A glutamate at the start of a helix sits in the middle of this site, with a valine- and proline-rich stretch on one side and an acidic helix on the other. It belongs to the target, an IrrE N-terminal-like domain-containing protein from a marine sediment metagenome. The binder was an antibody Fv. All structures and binding outcomes here are predictions, with no measurements behind them.

Target sequence: MKIKVPPTIKVLSHTYNVRFDTKDLVANGAMGLTRHLHQEIILDGVNVPPSELNQTFLHELLHIVERHFCLKLGDDDIDRISEGMAVVLFDNLGIELDWSGIKEE

Starting design: VH: EVQLVESGGGLVQPGGSLRLSCAASGFTFRKFYMSWVRQAPGKGLEWVSLIKKSGSAYYADSVKGRFIISRDNSKNTLYLQMNSLRAEDTAVYYCARNIGFANFGVWGQGTTVTVSS VL: DIQLTQSPSFLSASVGDRVTITCRASQGIRKLFAWYQQKPGKAPKLLIYGASSLHSGVPSRFSGSGSGTEFKLTISSLQPEDFATYYCQQAYDPSSVTFGQGTRLEIK

Predicted complex (target, then binder):
């Protein structure tokens, strides 16, 4: 099942823009970043294999959910949940993310 | 300054075990994927294993079932438990810090493992 | 497994020369590709990641190009410190990170 990743993600009343930007991420050793103040999800579309890009997207979505549903998961639990959910969604349920709608660089 | 310092290498008989350690400093260790890469004498580079921030790992086929990578984020330390060692495991073992998934941006000096009767 | 084959395996060149090393992948790997330099007795150093991005501190005479199955490392004007062994590397398949066999670059 192929799902097109939308250029915006809405959680409650908050809308986050999804974009690729490798430069700032590499400088900080990161594969993804959620900026709550700017309402952005930034991903590395170049240096990350497809399966890791999908997992990284879930990781960033979990930061948004954590913030706006007032959770206290922490980085370790977000890493583990995003990895486990990637197994469920992409390896077991056969979901395939289509990134063609996300602006590169 | 970013540093990776490997230790725990030595001489071991076939079938034996060794545990390598890599002490990390100068960066936020828990934020990076880490790897072990080896080089047999006179040979090229061979990736051994990679560990994610979560502690889950990937292994080269040549070491699956025999080697276990682990990390202790509270001690800024990467480990490689090597079991059932074979002569072909003889190599310098490098600790590496990854950029993104598996670009090896920072390397340690290496520690030598020799597997010999 | 994704195989990487470097050519040439050995290269003799003079200071000031322009040299190119080629790496071919057995399947498409997009730009999930890096180049490393290694001098005898030393750990490798990352030169290029993402096929063409220069790693911090690497001189601008080094450049990388390519995508898919064919990649090139170019040194525009060799310096004495550039005589080393060069390795290509891919990480397109998370379960199979592989290096090329190496290219030894010597002074002649």
């Amino acid at each position: 099942m192929k799902i097109k990743v939308p250029p915006t993600i809405k959680v409650l009343s908050h809308t986050y823009n999804v974009r690729f930007d490798t430069k700032d991420l590499v400088a900080n050793g990161a594969m993804g970043l959620t900026r709550h103040l700017h309402q952005e999800i930034i991903l590395d579309g170049v240096n990350v294999p497809p399966s890791e890009l999908n997992q990284t997207f879930l990781h960033e979505l979990l930061h948004i959910v954590e913030r706006h549903f007032c959770l206290k998961l922490g980085d370790d639990d977000i890493d583990r949940i995003s990895e486990g959910m990637a197994v469920v969604l992409f390896d077991n349920l056969g979901i395939e993310l289509d990134w063609s709608g996300i602006k590169e660089e | 300054e970013v540093q990776l310092v490997e230790s725990g290498g030595g001489l071991v008989q076939p079938g034996g075990s060794l545990r390598l350690s890599c002490a990390a400093s100068g960066f936020t260790f828990r934020k990076f994927y880490m790897s072990w890469v080896r080089q047999a004498p006179g040979k090229g580079l061979e990736w051994v294993s990679l560990i994610k921030k979560s502690g889950s790992a990937y292994y080269a086929d040549s070491v699956k079932g025999r080697f276990i990578i682990s990390r202790d984020n509270s001690k800024n330390t990467l480990y490689l438990q090597m079991n059932s060692l074979r002569a072909e495991d003889t190599a310098v073992y490098y600790c590496a810090r990854n950029i993104g998934f598996a670009n090896f941006g920072v390397w340690g000096q290496g520690t030598t493992v020799t597997v010999s009767s | 497994d994704i195989q990487l084959t470097q050519s040439p395996s050995f290269l003799s060149a003079s200071v000031g020369d322009r040299v190119t090393i080629t790496c071919r992948a057995s399947q498409g790997i997009r730009k999930l590709f890096a180049w490393y330099q290694q001098k005898p007795g030393k750990a490798p150093k990352l030169l290029i990641y993402g096929a063409s991005s220069l790693h911090s501190g690497v001189p601008s005479r080094f450049s990388g190009s390519g995508s898919g199955t064919e990649f090139k490392l170019t040194i525009s004007s060799l310096q004495p410190e550039d005589f080393a062994t060069y390795y290509c590397q891919q990480a397109y398949d998370p379960s199979s990170v592989t290096f090329g066999q190496g290219t030894r670059l010597e002074i002649k």

Binder residues carry H: for the heavy chain or L: for the light, and target residues have no prefix. Numbering is sequential along each chain. Initially, the heavy chain engaged the central glutamate, E52, along with D79 and E83 of the acidic helix, while the light chain covered N47 to P50. Each variant was made from the working design, the best found up to that point.

## Variant 1

L:R30W/L:Y92I replaced a CDR-L1 arginine that grazed G45 and P50 and a CDR-L3 tyrosine that rested on P50. The pair was predicted to make binding weaker. The tryptophan covered V48, P49 and P50, but the isoleucine only brushed P49. H:Y58 lost its hydrogen bond to E52, and L:P94 its packing against P49. These losses apparently outweighed the new hydrophobic contact.

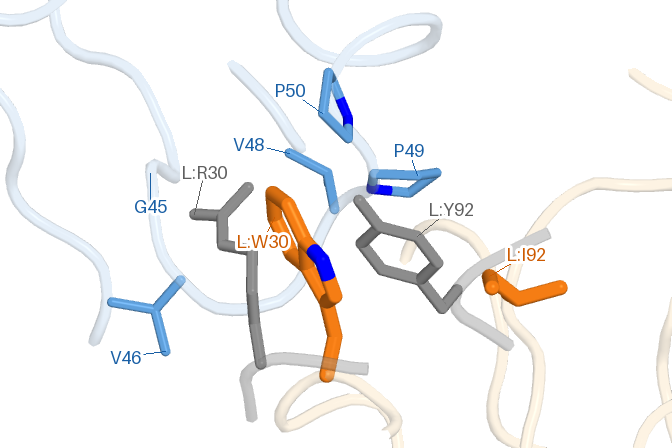
L:R30W/L:Y92I beside V48, P49 and P50, with old side chains gray, new ones orange and target residues blue. These views use one predicted model apiece and draw its polar contacts as dashes; the text goes by what most predictions agree on, which may be fewer bonds.

## Variant 2

Before H:Y33W/H:S56D/L:K31N, the CDR-H1 tyrosine lay against M31 and hydrogen-bonded to E52, the CDR-H2 serine bonded to E83, and the lysine skimmed V46. With these mutations, affinity was expected to fall sharply. No reliable complex emerged. Aspartate may have been repelled by E83, and tryptophan may have fitted poorly beside E52.

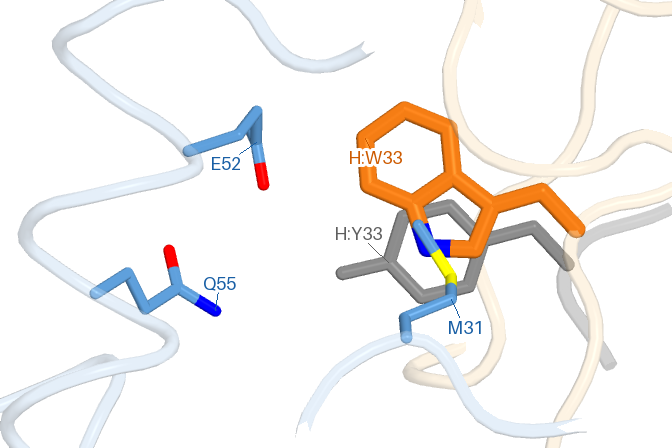
H:Y33W beside M31, E52 and Q55.

## Variant 3

H:S54D/H:S56G changed two CDR-H2 serines, both hydrogen-bonded to E83. Relative to the working design, the variant was predicted to bind far worse. Its position on the target was uncertain. Plausibly, removing both hydroxyls while adding a carboxylate turned attraction to the acidic helix into repulsion.

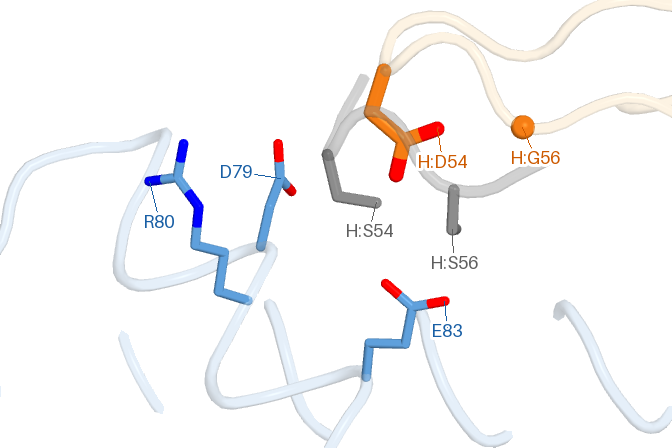
H:S54D/H:S56G near D79, R80 and E83.

## Variant 4

L:R30N/L:L32V/L:A91S altered the arginine near G45 and P50, a CDR-L1 leucine lying across N47, V48 and P49, and a CDR-L3 alanine at the edge of P49. There was reason to expect stronger binding, and this became the working design.

The asparagine had no persistent contact, the valine rested on V48, and the serine remained marginal to P49. The bond from H:Y58 to E52 disappeared. These contacts do not explain the gain, although a smaller residue at L:32 may have fitted the target loop more easily.

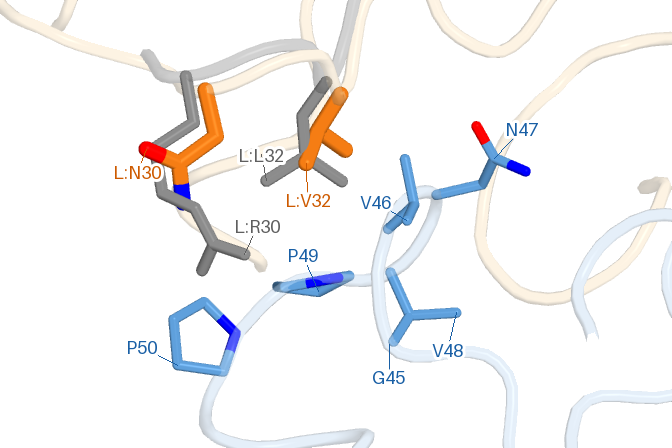
L:L32V/L:R30N along the target stretch from G45 to P50.

## Variant 5

H:S56A/H:G100L replaced the serine bonded to E83 and a CDR-H3 glycine that scarcely reached G29 and M31. In predicted binding, the variant was far superior to the working design and took its place.

The leucine spanned G29 and V48, while the alanine lay against E83 and held it through a backbone hydrogen bond. H:R30 settled against D76, and H:K31 gained salt bridges to D76 and D79, although H:Y33 left M31 and H:S54 lost a hydrogen bond to E83. The leucine may have filled a gap and reseated CDR-H1 against the acidic helix, but neither mutation was tested alone.

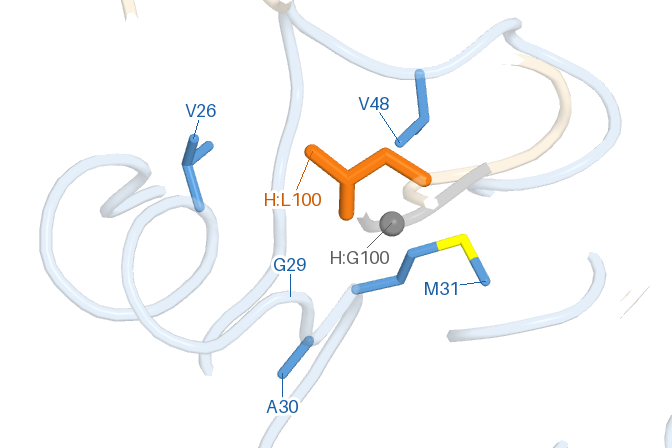
H:G100L among V26, G29, M31 and V48.

## Variant 6

H:R30P/H:L100G/H:F101L removed the arginine paired with D76, the leucine on G29 and V48, and a CDR-H3 phenylalanine lying against P49 and E52. Together they made computed binding much weaker. No dependable structure resulted. A likely reading is that the binder gave up a charge pair and much of its central hydrophobic surface at once.

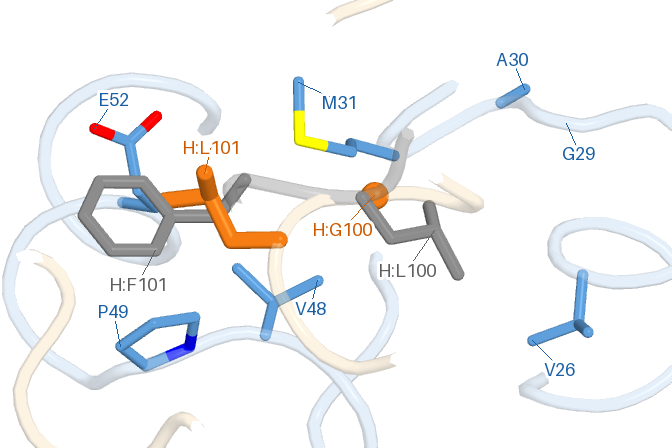
H:F101L/H:L100G near G29, V48, P49 and E52.

## Variant 7

H:R30N/H:Y33F/L:Y49S changed the partner of D76 and two tyrosines. H:Y33 now hydrogen-bonded to both E52 and Q55, while framework residue L:Y49 leaned on V26 and bonded to its backbone. With this set, affinity was expected to decrease greatly.

The asparagine made no lasting contact, the phenylalanine met M31 instead, and the serine hardly reached V26. H:K31 also lost both salt bridges. The missing charge and tyrosine hydrogen bonds could each have contributed.

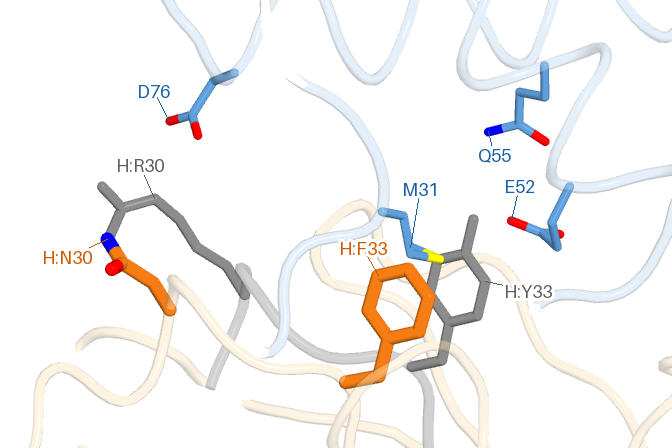
H:Y33F/H:R30N with M31, E52, Q55 and D76.

## Variant 8

H:Y33R/L:Y92F replaced the tyrosine bonded to E52 and Q55 and the one resting on P50. Compared with the working design, the variant was modelled as binding far worse. The phenylalanine kept the P50 contact, but the arginine merely grazed M31, and CDR-H1 lost contacts with D76 and D79. Arginine formed no salt bridge to E52, suggesting that geometry mattered more than charge at H:33.

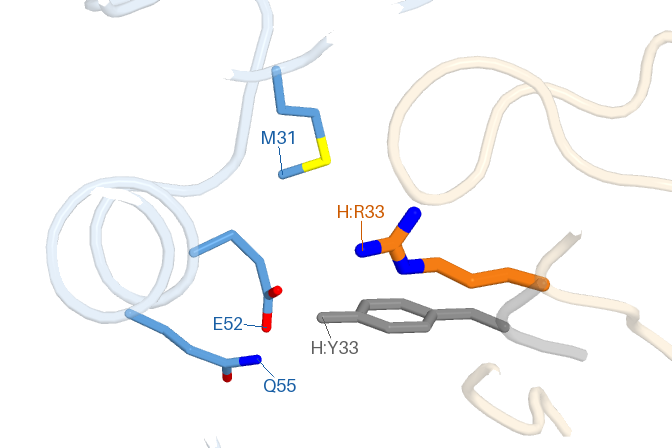
H:Y33R beside M31, E52 and Q55.

## Variant 9

H:K52H/L:V32K/L:G50S altered a CDR-H2 lysine that paired with E52, bonded to Q55 and touched E83. It also changed the valine that by now covered N47, V48 and P49, and a CDR-L2 glycine close to N47. There were grounds to expect much weaker binding. The binder could not be placed with confidence. Histidine, shorter and mostly neutral, probably could not stand in for lysine, while L:K32 would have put a charge against a largely nonpolar patch.

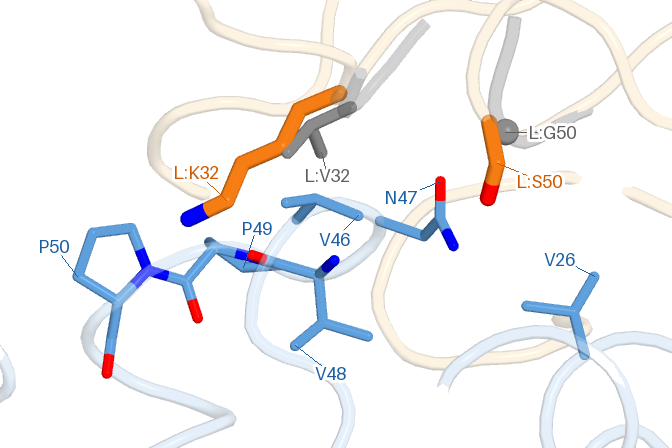
L:V32K/L:G50S near N47, V48 and P49, with the variant laid onto the earlier design's pose.

## Variant 10

H:Y33G/H:K53R/H:A56V changed the tyrosine at E52 and Q55, a CDR-H2 lysine salt-bridged to D79, and the alanine on E83. In expected affinity, this left the binder inferior to the working design.

The glycine made no stable contact, the arginine paired with D75 and D79, and the valine touched E83 without the backbone bond. H:K52 gained a salt bridge to E83, but H:R30 and H:K31 lost theirs to D76. The new charge pairs may have partly offset the missing tyrosine.

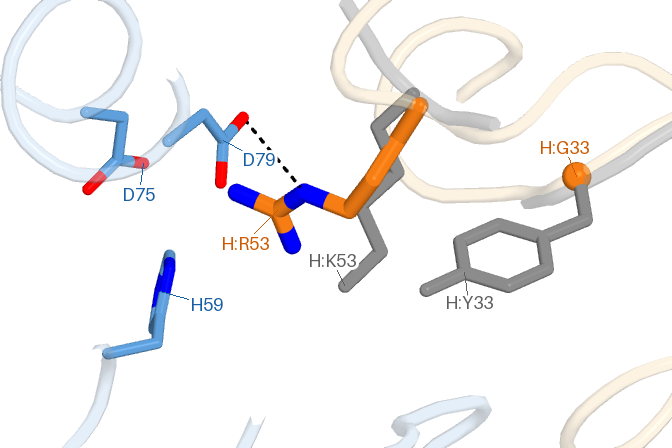
H:K53R/H:Y33G with target residues H59, D75 and D79, the old binder laid onto the new pose.

## Variant 11

H:K53R/H:L100G/L:V32I replaced the lysine at D79, the leucine spanning G29 and V48, and the valine on N47 to P49. The combination made predicted binding much weaker. Arginine still paired with D79 and isoleucine kept the valine's partners, but glycine only brushed G29 and M31. H:R30 turned toward D75, and H:K31 lost its salt bridges. Loss of the leucine is a plausible cause, though it was not isolated.

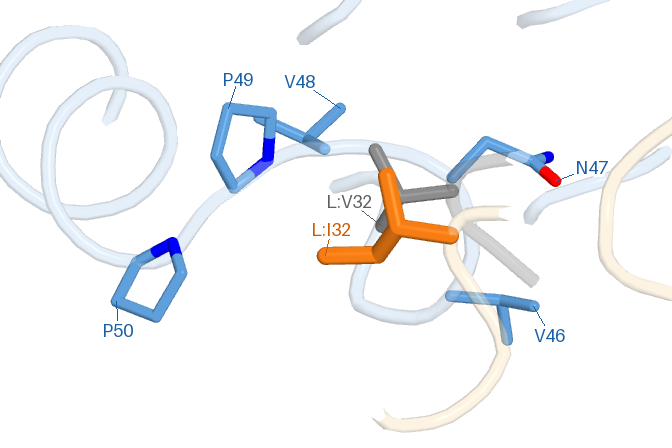
L:V32I beside N47, V48 and P49.

## Variant 12

H:A56S/H:L100G/L:V32I changed the same leucine and valine, along with the alanine against E83. With these mutations, affinity was expected to drop steeply. The serine hydrogen-bonded to E83, and the other contacts shifted much as in variant 11. That resemblance points to the two shared mutations without separating them.

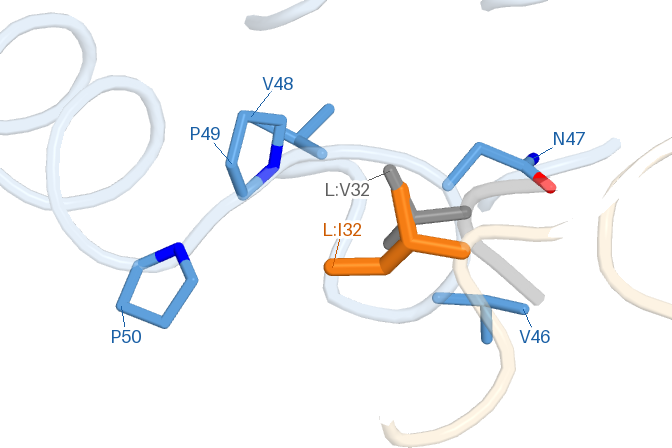
L:V32I along the target stretch from V46 to P50.

## Variant 13

H:F101I/L:Y49H/L:G50N replaced the phenylalanine on P49 and E52, the tyrosine on V26, and the glycine near N47. Relative to the working design, the variant was predicted to bind far worse. No trustworthy arrangement of the complex was found. Branched isoleucine may have been a poor substitute for a flat ring against proline, and histidine may have been too short to reach the V26 backbone.

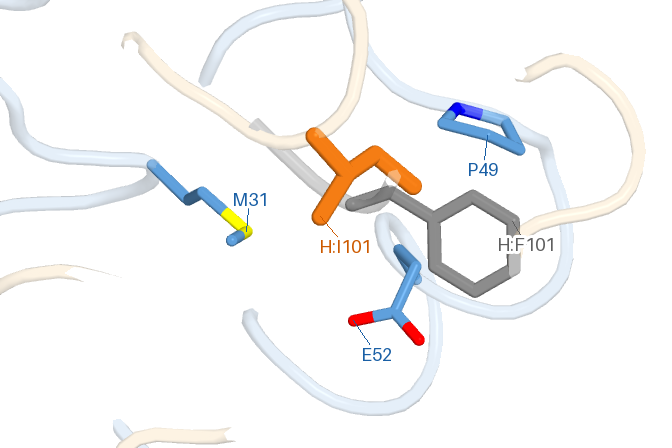
H:F101I beside M31, P49 and E52.

## Variant 14

H:R30S/H:A102V/L:V32I altered the arginine at D76, a CDR-H3 alanine with no regular target contact, and the valine on N47 to P49. There was reason to expect far weaker binding.

Neither new heavy-chain residue engaged the target, and the isoleucine kept N47 and P49 but lost V48. H:K52 gained a salt bridge to E83, whereas H:K31 lost both of its own. Release of CDR-H1 from the acidic helix probably contributed.

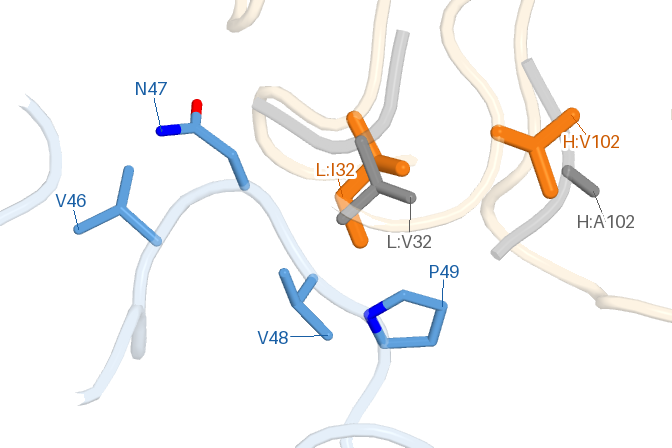
L:V32I/H:A102V with V46, N47, V48 and P49.

## Variant 15

H:F101Y/L:Y49E/L:S91Y changed the ring on P49 and E52, the tyrosine holding V26, and the serine at the edge of P49. In modelled binding, the result was far inferior to the working design.

H:Y101 touched M31, V48, P49 and E52, L:Y91 met P49, and H:Y58 bonded to D91. However, the glutamate found no steady partner, and packing was lost between H:R30 and D76, H:L100 and G29, and L:N30 and V46. Extra bulk around P49 may have displaced its neighbours just as the hold on V26 was removed.

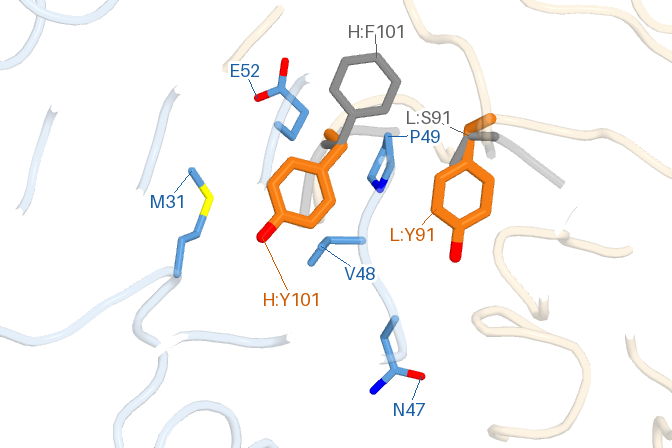
H:F101Y/L:S91Y around M31, V48, P49 and E52.

## Variant 16

L:V32I/L:P94F replaced the valine on N47 to P49 and a CDR-L3 proline that lightly touched P49 and S51. The pair was predicted to make binding much weaker. Isoleucine kept the same partners and phenylalanine rested on P49, yet H:R30 and H:K31 lost their salt bridges to D76, the arginine pairing with D75 instead. Since the heavy-chain sequence was unchanged, added light-chain bulk may have tilted the whole Fv.

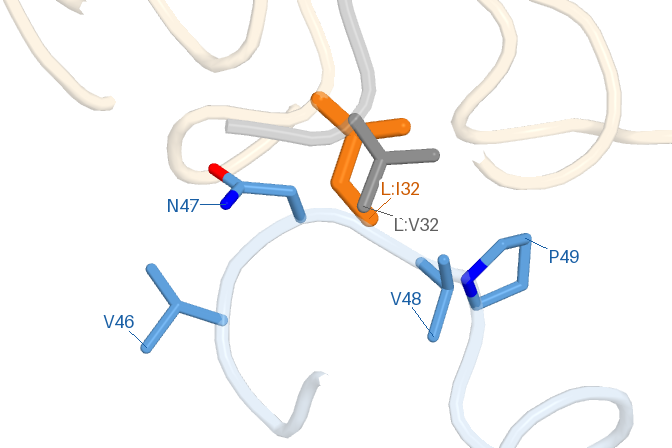
L:V32I near V46, N47, V48 and P49.

## The resulting design

The best design was variant 5, carrying H:S56A/H:G100L together with L:R30N/L:L32V/L:A91S from variant 4. It was predicted to bind far better than the starting design, and its interface was modelled with confidence.

Final sequence: VH: EVQLVESGGGLVQPGGSLRLSCAASGFTFRKFYMSWVRQAPGKGLEWVSLIKKSGAAYYADSVKGRFIISRDNSKNTLYLQMNSLRAEDTAVYYCARNILFANFGVWGQGTTVTVSS VL: DIQLTQSPSFLSASVGDRVTITCRASQGINKVFAWYQQKPGKAPKLLIYGASSLHSGVPSRFSGSGSGTEFKLTISSLQPEDFATYYCQQSYDPSSVTFGQGTRLEIK

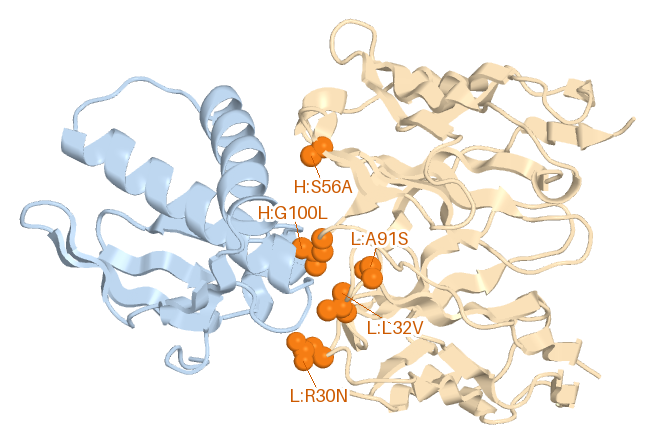
The whole final complex, with the target pale blue, the binder pale orange and side chains that differ from the start as orange spheres.

## What the target asks of a binder

Because mutations always came in groups, preferences at single positions remain inferences. Along the acidic helix, the predictions favored positive side chains: H:R30 at D76, H:K31 between D76 and D79, and H:K53 at D79. They also favored small, uncharged residues from H:54 to H:56, whose backbone could hydrogen-bond to E83.

At the centre, they favored H:Y33 and H:K52 as donors to E52 and Q55, flanked by hydrophobic H:L100 across G29 and V48 and aromatic H:F101 against P49. On the light chain, the preferred set was a compact L:V32 on N47 to P49, L:Y49 on V26 and an aromatic ring at L:92 on P50, with L:N30 and L:K31 against V46.

The predictions disfavored variants that placed acidic residues near E83, replaced the central tyrosine or phenylalanine, removed the charge at H:30, or returned H:100 to glycine. Variants with larger light-chain residues around V48 and P49 also fared poorly, including all those with isoleucine at L:32. Contacts gained there repeatedly came with losses elsewhere, so each mutation is best judged across the whole interface.